Antibody mutations at the Plexin-B3 interface

The target is an IPT/TIG domain of human Plexin-B3: PSIDAVEPLTGPPEGGLALTILGSNLGRAFADVQYAVSVASRPCNPEPSLYRTSARIVCVTSPAPNGTTGPVRVAIKSQPPGISSQHFTYQ

The starting antibody Fv, numbered sequentially along each chain: VH: EVQLVQSGAEVKKPGESLKISCKGSGYIFEAYYIGWVRQMPGKGLEWMGLIDPFDSKTEYSPSFQGQVTISADKSITTAYLQWSSLKASDTAMYYCARDLGGLRGAPGSWGQGTLVTVSS VL: DIVMTQTPLSSPVTLGQPASISCRSSQSLLHSDGKTYLSWLQQRPGQPPRLLIYEVSKRASGVPDRFSGSGAGTDFTLKISRVEAEDVGVYYCMQTLQRPLTFGGGTKVEIK

In silico complex, binder last:
């Protein structure tokens, strides 16, 4: 997996924000990514209707303490993880 | 800052074509649906349809299927609403909105509206 | 299509008094993810719609706490605890559970 863009880069500590991940090799089917995404080490739950094979994942953020920051990570079984250069910040 | 800027007001005659635009800025355009809403004079809101700018996949309200065309050009971050042959009953205010896609969208960003007047 | 019915059609209120707007859907707006996809929009005179409330009761950014949403299933309420002059306009409920997206007919809030 390779991550080209993350939108947006901030969101509420309560979670529930739809986060868009654009890239390449982001799975061959939704089942590959269903549990593969984290944001600042917190789960981000992919939305199947917005998944675009290999190219786009949209996921819903989980709660985290205010000020928590970190990269988006896409870890598909048997592959090196994709890690975003951009960081997402809960604020 | 997220902005949706629509093209200016139009005065047209029945039978003419029209293409109005909605330009997005301040965000990654292909990350979100764009939806279109009609508001006839003095009336409420009607959802017309949406487009996913990522792949140009569209979905229309049954009331508008075949009546309008929704399209997008992601290279200039612009969505469009188009009529091939306007009717007087198309006279209305038209709004675009980001995330007006139905499943998780909360449309927090709206265009300013484009007034379309169709009269003989 | 999910039919959204709003009452009243018009709500003249005295400044500083509460207002309450009802919205009923023709079927449950509860999704299998446990969330209920009911939103409220405000349209001030001459302006585009503005998101006030989403997921029944969550206030959008910048929306004052005098606005509150409640309800479940098919019955929903928007309340304004103390109406201010800037609250004049038309309020719409909207369901985003399924396509086509549908709106209530609108409730006009006016100062009397």
């Amino acid at each position: 997996p390779s991550i080209d863009a993350v939108e947006p880069l901030t969101g509420p500590p309560e979670g529930g924000l739809a986060l868009t991940i654009l890239g390449s090799n982001l799975g061959r089917a939704f089942a590959d990514v269903q549990y593969a995404v984290s944001v600042a080490s917190r789960p981000c739950n992919p939305e199947p209707s917005l998944y675009r094979t290999s190219a786009r994942i949209v996921c819903v953020t989980s709660p985290a303490p205010n000020g928590t920051t970190g990269p988006v990570r896409v870890a598909i079984k048997s592959q090196p993880p994709g890690i975003s250069s951009q960081h997402f910040t809960y604020q | 800052e997220v902005q949706l800027v629509q093209s200016g007001a139009e005065v047209k005659k029945p039978g003419e074509s029209l293409k109005i635009s909605c330009k997005g800025s301040g965000y990654i355009f292909e990350a979100y649906y764009i939806g279109w809403v009609r508001q006839m004079p003095g009336k409420g809101l009607e959802w017309m349809g949406l487009i996913d700018p990522f792949d140009s996949k569209t979905e229309y309200s049954p009331s508008f299927q075949g009546q309008v065309t929704i399209s997008a050009d992601k290279s200039i971050t612009t969505a469009y609403l188009q009529w091939s042959s306007l009717k007087a009953s198309d006279t209305a205010m038209y709004y675009c909105a980001r995330d007006l896609g139905g499943l998780r969208g909360a449309p927090g960003s709206w265009g300013q509206g484009t007034l379309v007047t169709v009269s003989s | 299509d999910i039919v959204m019915t709003q009452t009243p059609l018009s709500s003249p209120v005295t400044l500083g008094q509460p207002a309450s707007i009802s919205c009923r859907s023709s079927q449950s707006l509860l999704h299998s993810d446990g969330k209920t996809y009911l939103s409220w929009l405000q349209q001030r005179p001459g302006q585009p719609p503005r998101l006030l409330i989403y997921e029944v009761s969550k206030r959008a950014s910048g929306v004052p706490d005098r606005f509150s949403g409640s309800g479940a299933g098919t019955d929903f309420t928007l309340k304004i605890s103390r109406v201010e002059a800037e609250d004049v306009g038309v309020y719409y409920c909207m369901q985003t559970l399924q396509r086509p997206l549908t709106f209530g007919g609108g409730t006009k809030v006016e100062i009397k």

All structures and binding outcomes here are computer predictions, not measurements.

1. Heavy-chain Arg98, at the base of CDR-H3, only grazes target Glu7. Does mutating Arg98 to Lys weaken the interaction?

Prediction: No, the interaction is essentially unaffected, and the parent stays. Lysine keeps the positive charge but has no steady target contact. Heavy-chain Asp55 gains packing against target Arg52, and light-chain Lys35 against target Gly16. The arginine's marginal contact probably contributes little.

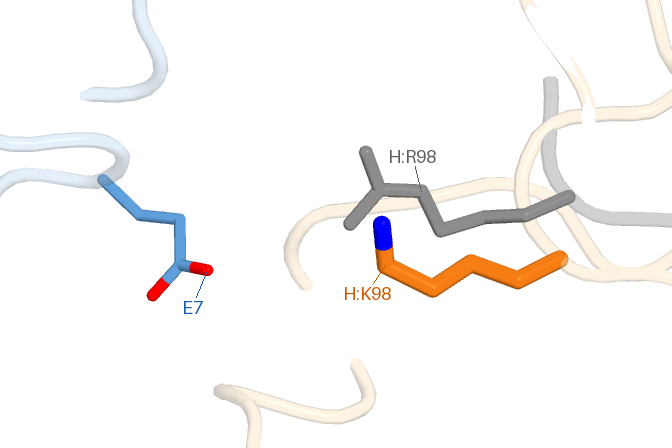
Heavy-chain Arg98 to Lys near target Glu7, with the old side chain gray, the new one orange and the target blue. Only one of the repeated predictions is pictured each time, with dashes for its possible hydrogen bonds; a bond that most other predictions lack is treated as absent in the text.

2. Heavy-chain Glu30, in CDR-H1, hydrogen-bonds through its backbone to target Arg56. Would binding suffer on mutating Glu30 to Met?

Prediction: No, it would hold steady, and the parent is kept. The backbone bond survives, methionine rests against target Leu22, and heavy-chain Arg104 reaches target Leu50. This position seems to contribute mainly through its backbone.

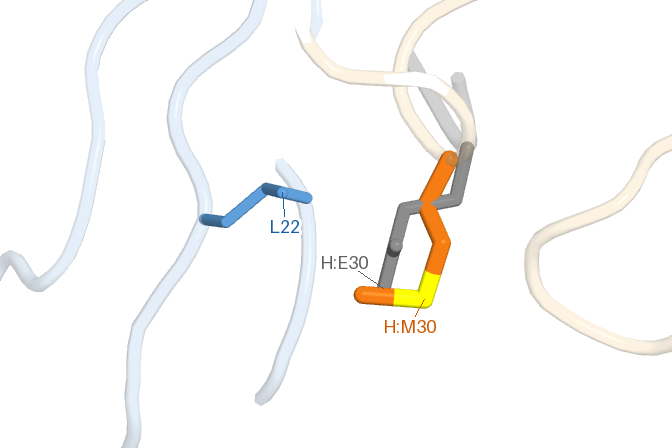
Heavy-chain Glu30 to Met beside target Leu22.

3. Heavy-chain Tyr33, in CDR-H1, lies against target Leu50. In CDR-H2, Asp52 forms salt bridges with target Arg52 and Arg56, while Phe54 contacts target Leu22, Arg52, Ala55 and Arg56. What is expected from mutating Tyr33 to Trp, Asp52 to Trp and Phe54 to Asn together?

Prediction: Binding is likely to be greatly impaired, so the parent stays. The antibody can no longer be placed reliably on the target. Losing both an acid and an aromatic contact plausibly undermines the interface, though this trial cannot apportion the blame.

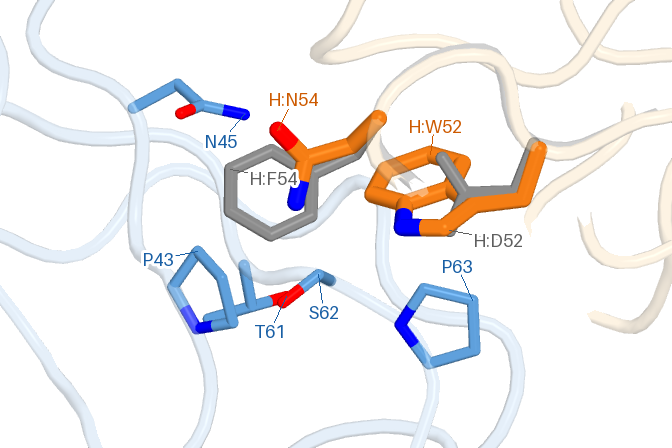
Heavy-chain Phe54 to Asn and Asp52 to Trp, with the parent overlaid on the new pose near target Pro43, Asn45, Thr61, Ser62 and Pro63.

4. Heavy-chain Tyr33 rests on target Leu50. Does the antibody bind better with Tyr33 to Leu?

Prediction: Yes, better, and Leu33 is carried forward. Leucine only brushes target Leu50. Heavy-chain Asp55 gains packing against target Arg52, while heavy-chain Tyr32 loses its hydrogen bond to target Glu7. These contacts do not readily explain the gain.

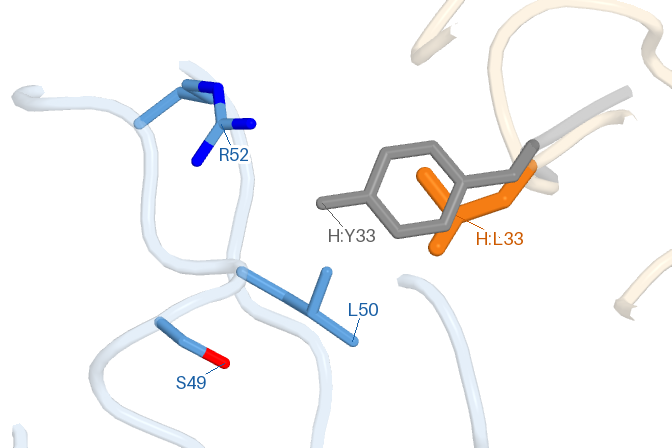
Heavy-chain Tyr33 to Leu beside target Ser49, Leu50 and Arg52.

5. Heavy-chain Gly101, in CDR-H3, makes no lasting target contact. Does mutating Gly101 to Pro weaken the interaction?

Prediction: No, the interaction tightens, and Pro101 joins the parent. The pose shifts, the proline's backbone hydrogen-bonds to that of target Ala18, and heavy-chain Leu103 settles against target Glu47 and Val60. Proline is much less flexible than glycine and may hold the loop in a shape that suits this target strand.

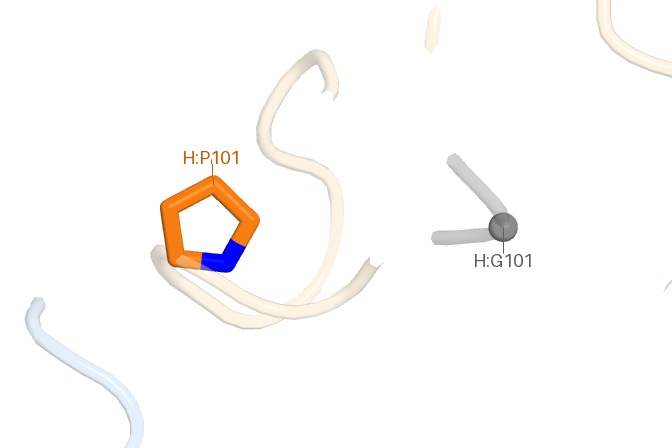
Heavy-chain Gly101 to Pro, with the parent overlaid on the new pose.

6. Heavy-chain Lys57, in CDR-H2, grazes target Arg52. In CDR-H3, Leu100 contacts target Leu50, and Pro101 shares a backbone hydrogen bond with target Ala18. Would binding suffer with Lys57 to Glu, Leu100 to Ile and Pro101 to Asp?

Prediction: Yes, binding would suffer, and none is kept. Glu57 forms a salt bridge with target Arg52, but Ile100 loses steady contact and Asp101 touches Ala18 without the backbone bond. Among other shifts, heavy-chain Phe54 leaves target Leu22 and heavy-chain Leu103 trades target Val60 for Leu50. Disturbing CDR-H3 may outweigh the new charge pair, although no mutation is isolated.

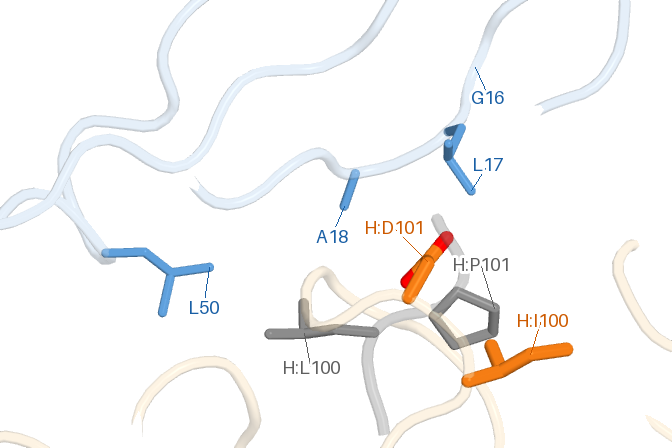
Heavy-chain Pro101 to Asp and Leu100 to Ile with target Gly16, Leu17, Ala18 and Leu50.

7. Heavy-chain Asp99, in CDR-H3, has no stable contact with the target. How should Asp99 to Glu compare with the parent?

Prediction: Binding is likely to be much weaker, so Asp99 stays. Glutamate makes no steady contact either. Heavy-chain Leu103 loses target Glu47 and Val60, although light-chain Lys35 gains a hydrogen bond to the backbone of target Gly16. Since the charge is unchanged, the extra length may upset the loop's shape.

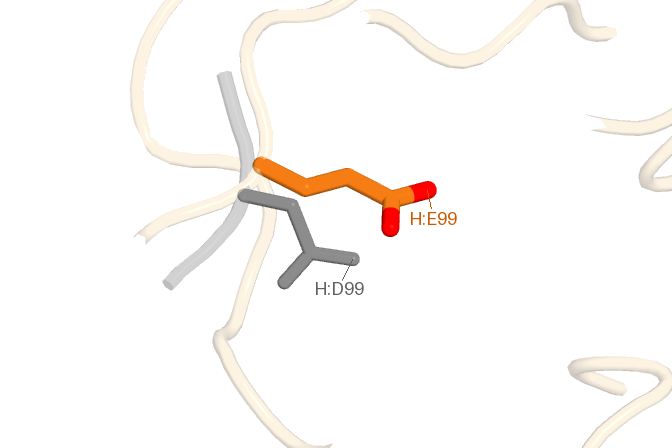
Heavy-chain Asp99 to Glu in close-up.

8. Heavy-chain Ala31, in CDR-H1, nestles against target Glu7 and Thr20, with a backbone hydrogen bond to Thr20. Heavy-chain Pro101 bonds to the backbone of target Ala18, while light-chain Thr96, in CDR-L3, has no steady target contact. Is binding better with Ala31 to Val, Pro101 to Asn and Thr96 to Ser?

Prediction: No, far worse, and the parent stands. Val31 touches target Thr20 and Leu22, and Asn101 touches Ala18, but both backbone bonds disappear. Heavy-chain Ile28, Phe54 and Leu103 lose target Glu7, Leu22 and Val60, respectively. Crowding by valine or a looser CDR-H3 could be responsible, but the effects cannot be separated.

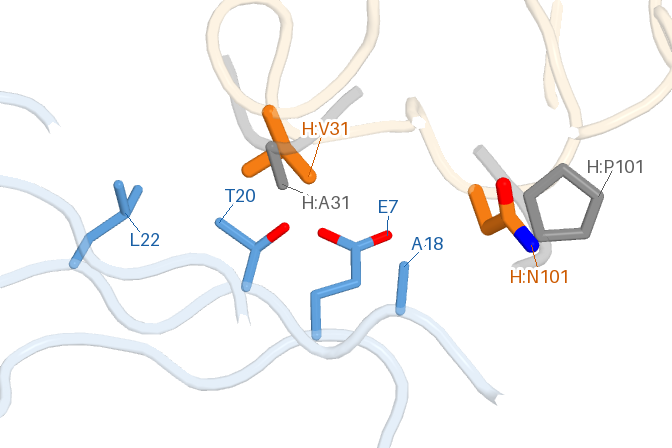
Heavy-chain Ala31 to Val and Pro101 to Asn with target Glu7, Ala18, Thr20 and Leu22.

9. Heavy-chain Asp52 pairs with target Arg52 and Arg56. Does Asp52 to Trp alone weaken the interaction?

Prediction: Yes, it weakens it severely, and Asp52 is retained. No reliable binding pose emerges. A bulky, neutral tryptophan cannot form the salt bridges, which suggests that a small acid here anchors the antibody.

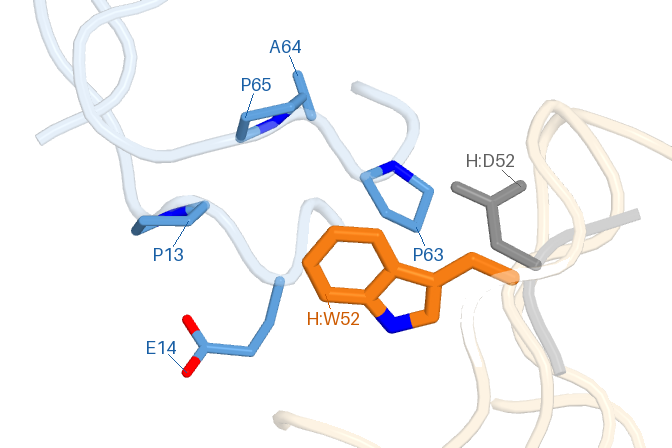
Heavy-chain Asp52 to Trp, with the parent overlaid on the new pose near target Pro13, Glu14, Pro63, Ala64 and Pro65.

10. Light-chain Lys35, in CDR-L1, skims target Gly15 and Gly16. Would binding suffer on mutating Lys35 to Ser?

Prediction: Yes, it would, so Lys35 stays. Serine makes no lasting contact. Heavy-chain Leu103 exchanges target Val60 for Ala18 and Leu50, and heavy-chain Arg104 meets target Gly16. Lysine's long reach may help position the neighboring CDR-H3 on the target.

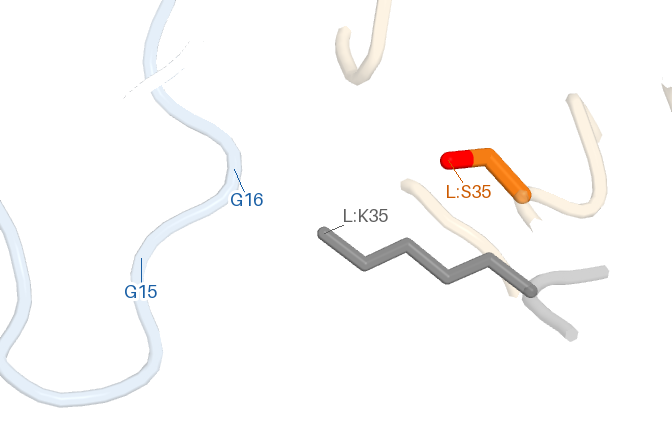
Light-chain Lys35 to Ser beside target Gly15 and Gly16.

11. In the current parent, heavy-chain Tyr32 of CDR-H1 both lies against and hydrogen-bonds to target Glu7. What is the expected effect of Tyr32 to Asn?

Prediction: Binding is likely to be sharply impaired, and the mutation is dropped. Asparagine keeps a hydrogen bond to Glu7 but loses the packing. Heavy-chain Pro101 and Leu103 gain contact with target Ala18, and Leu103 with target Leu50, without compensating. The aromatic ring appears to supply something a hydrogen bond alone cannot.

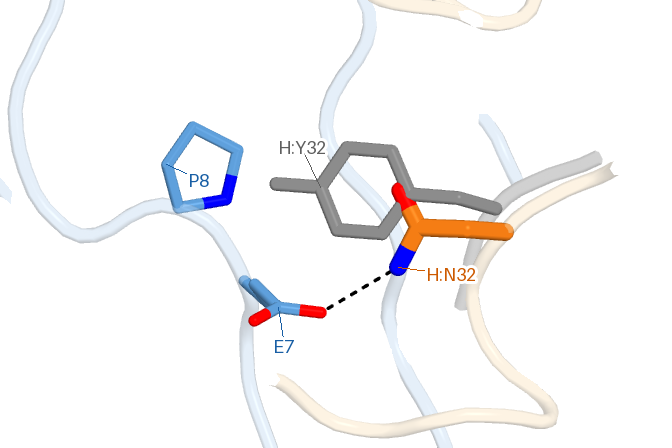
Heavy-chain Tyr32 to Asn beside target Glu7 and Pro8.

12. Heavy-chain Leu33 brushes target Leu50, and its CDR-H1 neighbor Ile34 has no steady target contact. Gly102, in CDR-H3, grazes target Gly16, Leu17 and Ala18. Does the antibody bind better with Leu33 to Tyr, Ile34 to Leu and Gly102 to Leu?

Prediction: Yes, better, and all three are carried forward. The restored Tyr33 rests on Leu50 again, Leu34 makes no steady contact, and Leu102 grazes the same residues as glycine. Heavy-chain Pro101 gains packing against target Pro8. The loops may seat better together, but no single mutation can be credited.

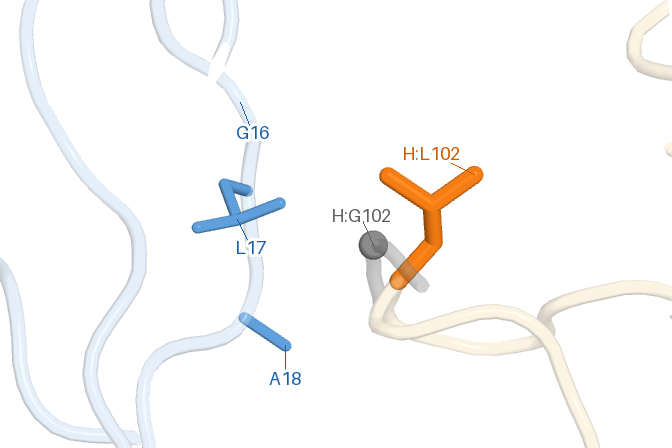
Heavy-chain Gly102 to Leu beside target Gly16, Leu17 and Ala18.

13. In this parent, heavy-chain Leu100 has no steady target contact, nor do light-chain His31 in CDR-L1 and Ala60 in CDR-L2. Do Leu100 to Ser, His31 to Tyr and Ala60 to Phe together weaken the interaction?

Prediction: Yes, greatly, and the parent is kept. Ser100 skims target Ala18, while neither new light-chain residue engages the target. Heavy-chain Pro101 trades packing against target Pro8 and Leu17 for Ala18, heavy-chain Leu102 gains target Ala18 and Glu47, and heavy-chain Tyr32 loses its hydrogen bond to target Glu7. The harm is probably indirect and could stem from any of the three.

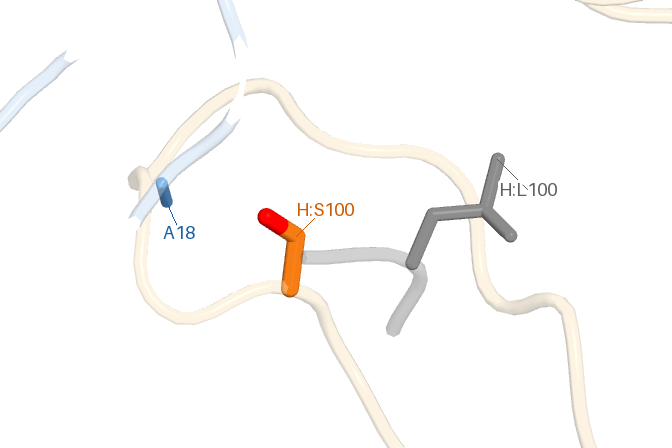
Heavy-chain Leu100 to Ser near target Ala18, with the parent overlaid on the new pose.

14. Heavy-chain Lys57 makes only glancing contact with target Arg52. Would binding suffer on mutating Lys57 to Asp?

Prediction: No, it would hold steady, and the parent stays. Aspartate forms a salt bridge with target Arg52. That arginine already pairs with heavy-chain Asp52 and Asp55, so another acid may have little to add.

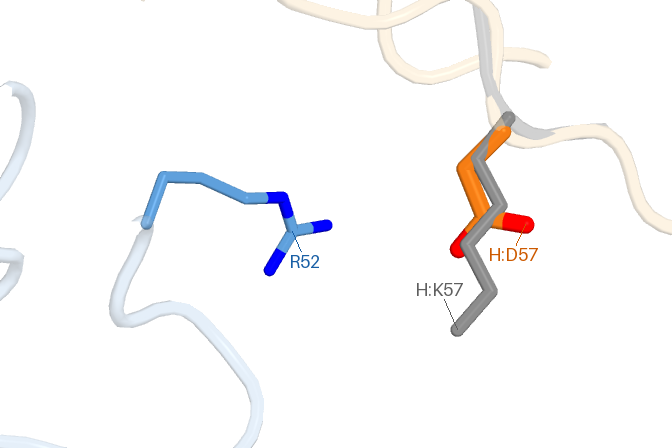
Heavy-chain Lys57 to Asp beside target Arg52.

The best design comes from trial 12 and is predicted to bind far better than the start, with a confidently modelled interface. Its net mutations are heavy-chain Ile34 to Leu, Gly101 to Pro and Gly102 to Leu: VH: EVQLVQSGAEVKKPGESLKISCKGSGYIFEAYYLGWVRQMPGKGLEWMGLIDPFDSKTEYSPSFQGQVTISADKSITTAYLQWSSLKASDTAMYYCARDLPLLRGAPGSWGQGTLVTVSS VL: DIVMTQTPLSSPVTLGQPASISCRSSQSLLHSDGKTYLSWLQQRPGQPPRLLIYEVSKRASGVPDRFSGSGAGTDFTLKISRVEAEDVGVYYCMQTLQRPLTFGGGTKVEIK

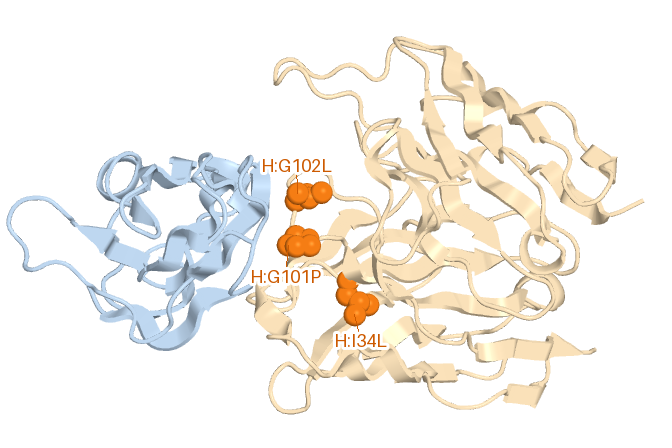
The final complex, with the target pale blue, the antibody pale orange and side chains that differ from the start as orange spheres.

The predictions favor an interface carried by the heavy chain. In CDR-H2, they favor small acids, with Asp52 facing target Arg52 and Arg56 and Asp55 facing Arg52, alongside aromatic Phe54 against target Leu22 and Ala55. In CDR-H1, hydrophobic Ile28, small Ala31 and aromatic Tyr32 surround target Glu7, while the backbones of Glu30 and Ala31 bond to target Arg56 and Thr20. Heavy-chain position 33, by target Leu50, accepts tyrosine or leucine. In CDR-H3, the predictions favor Pro101 bonded to the backbone of target Ala18, and hydrophobic Leu103 against target Glu47 and Val60.

They disfavor tryptophan in place of heavy-chain Asp52, removing the ring of heavy-chain Tyr32, lengthening heavy-chain Asp99 and cutting light-chain Lys35 back to serine. Extra contacts from heavy-chain positions 30 and 57 bring no clear predicted gain, whereas residues that scarcely meet the target can matter greatly, probably by shaping the loops that do.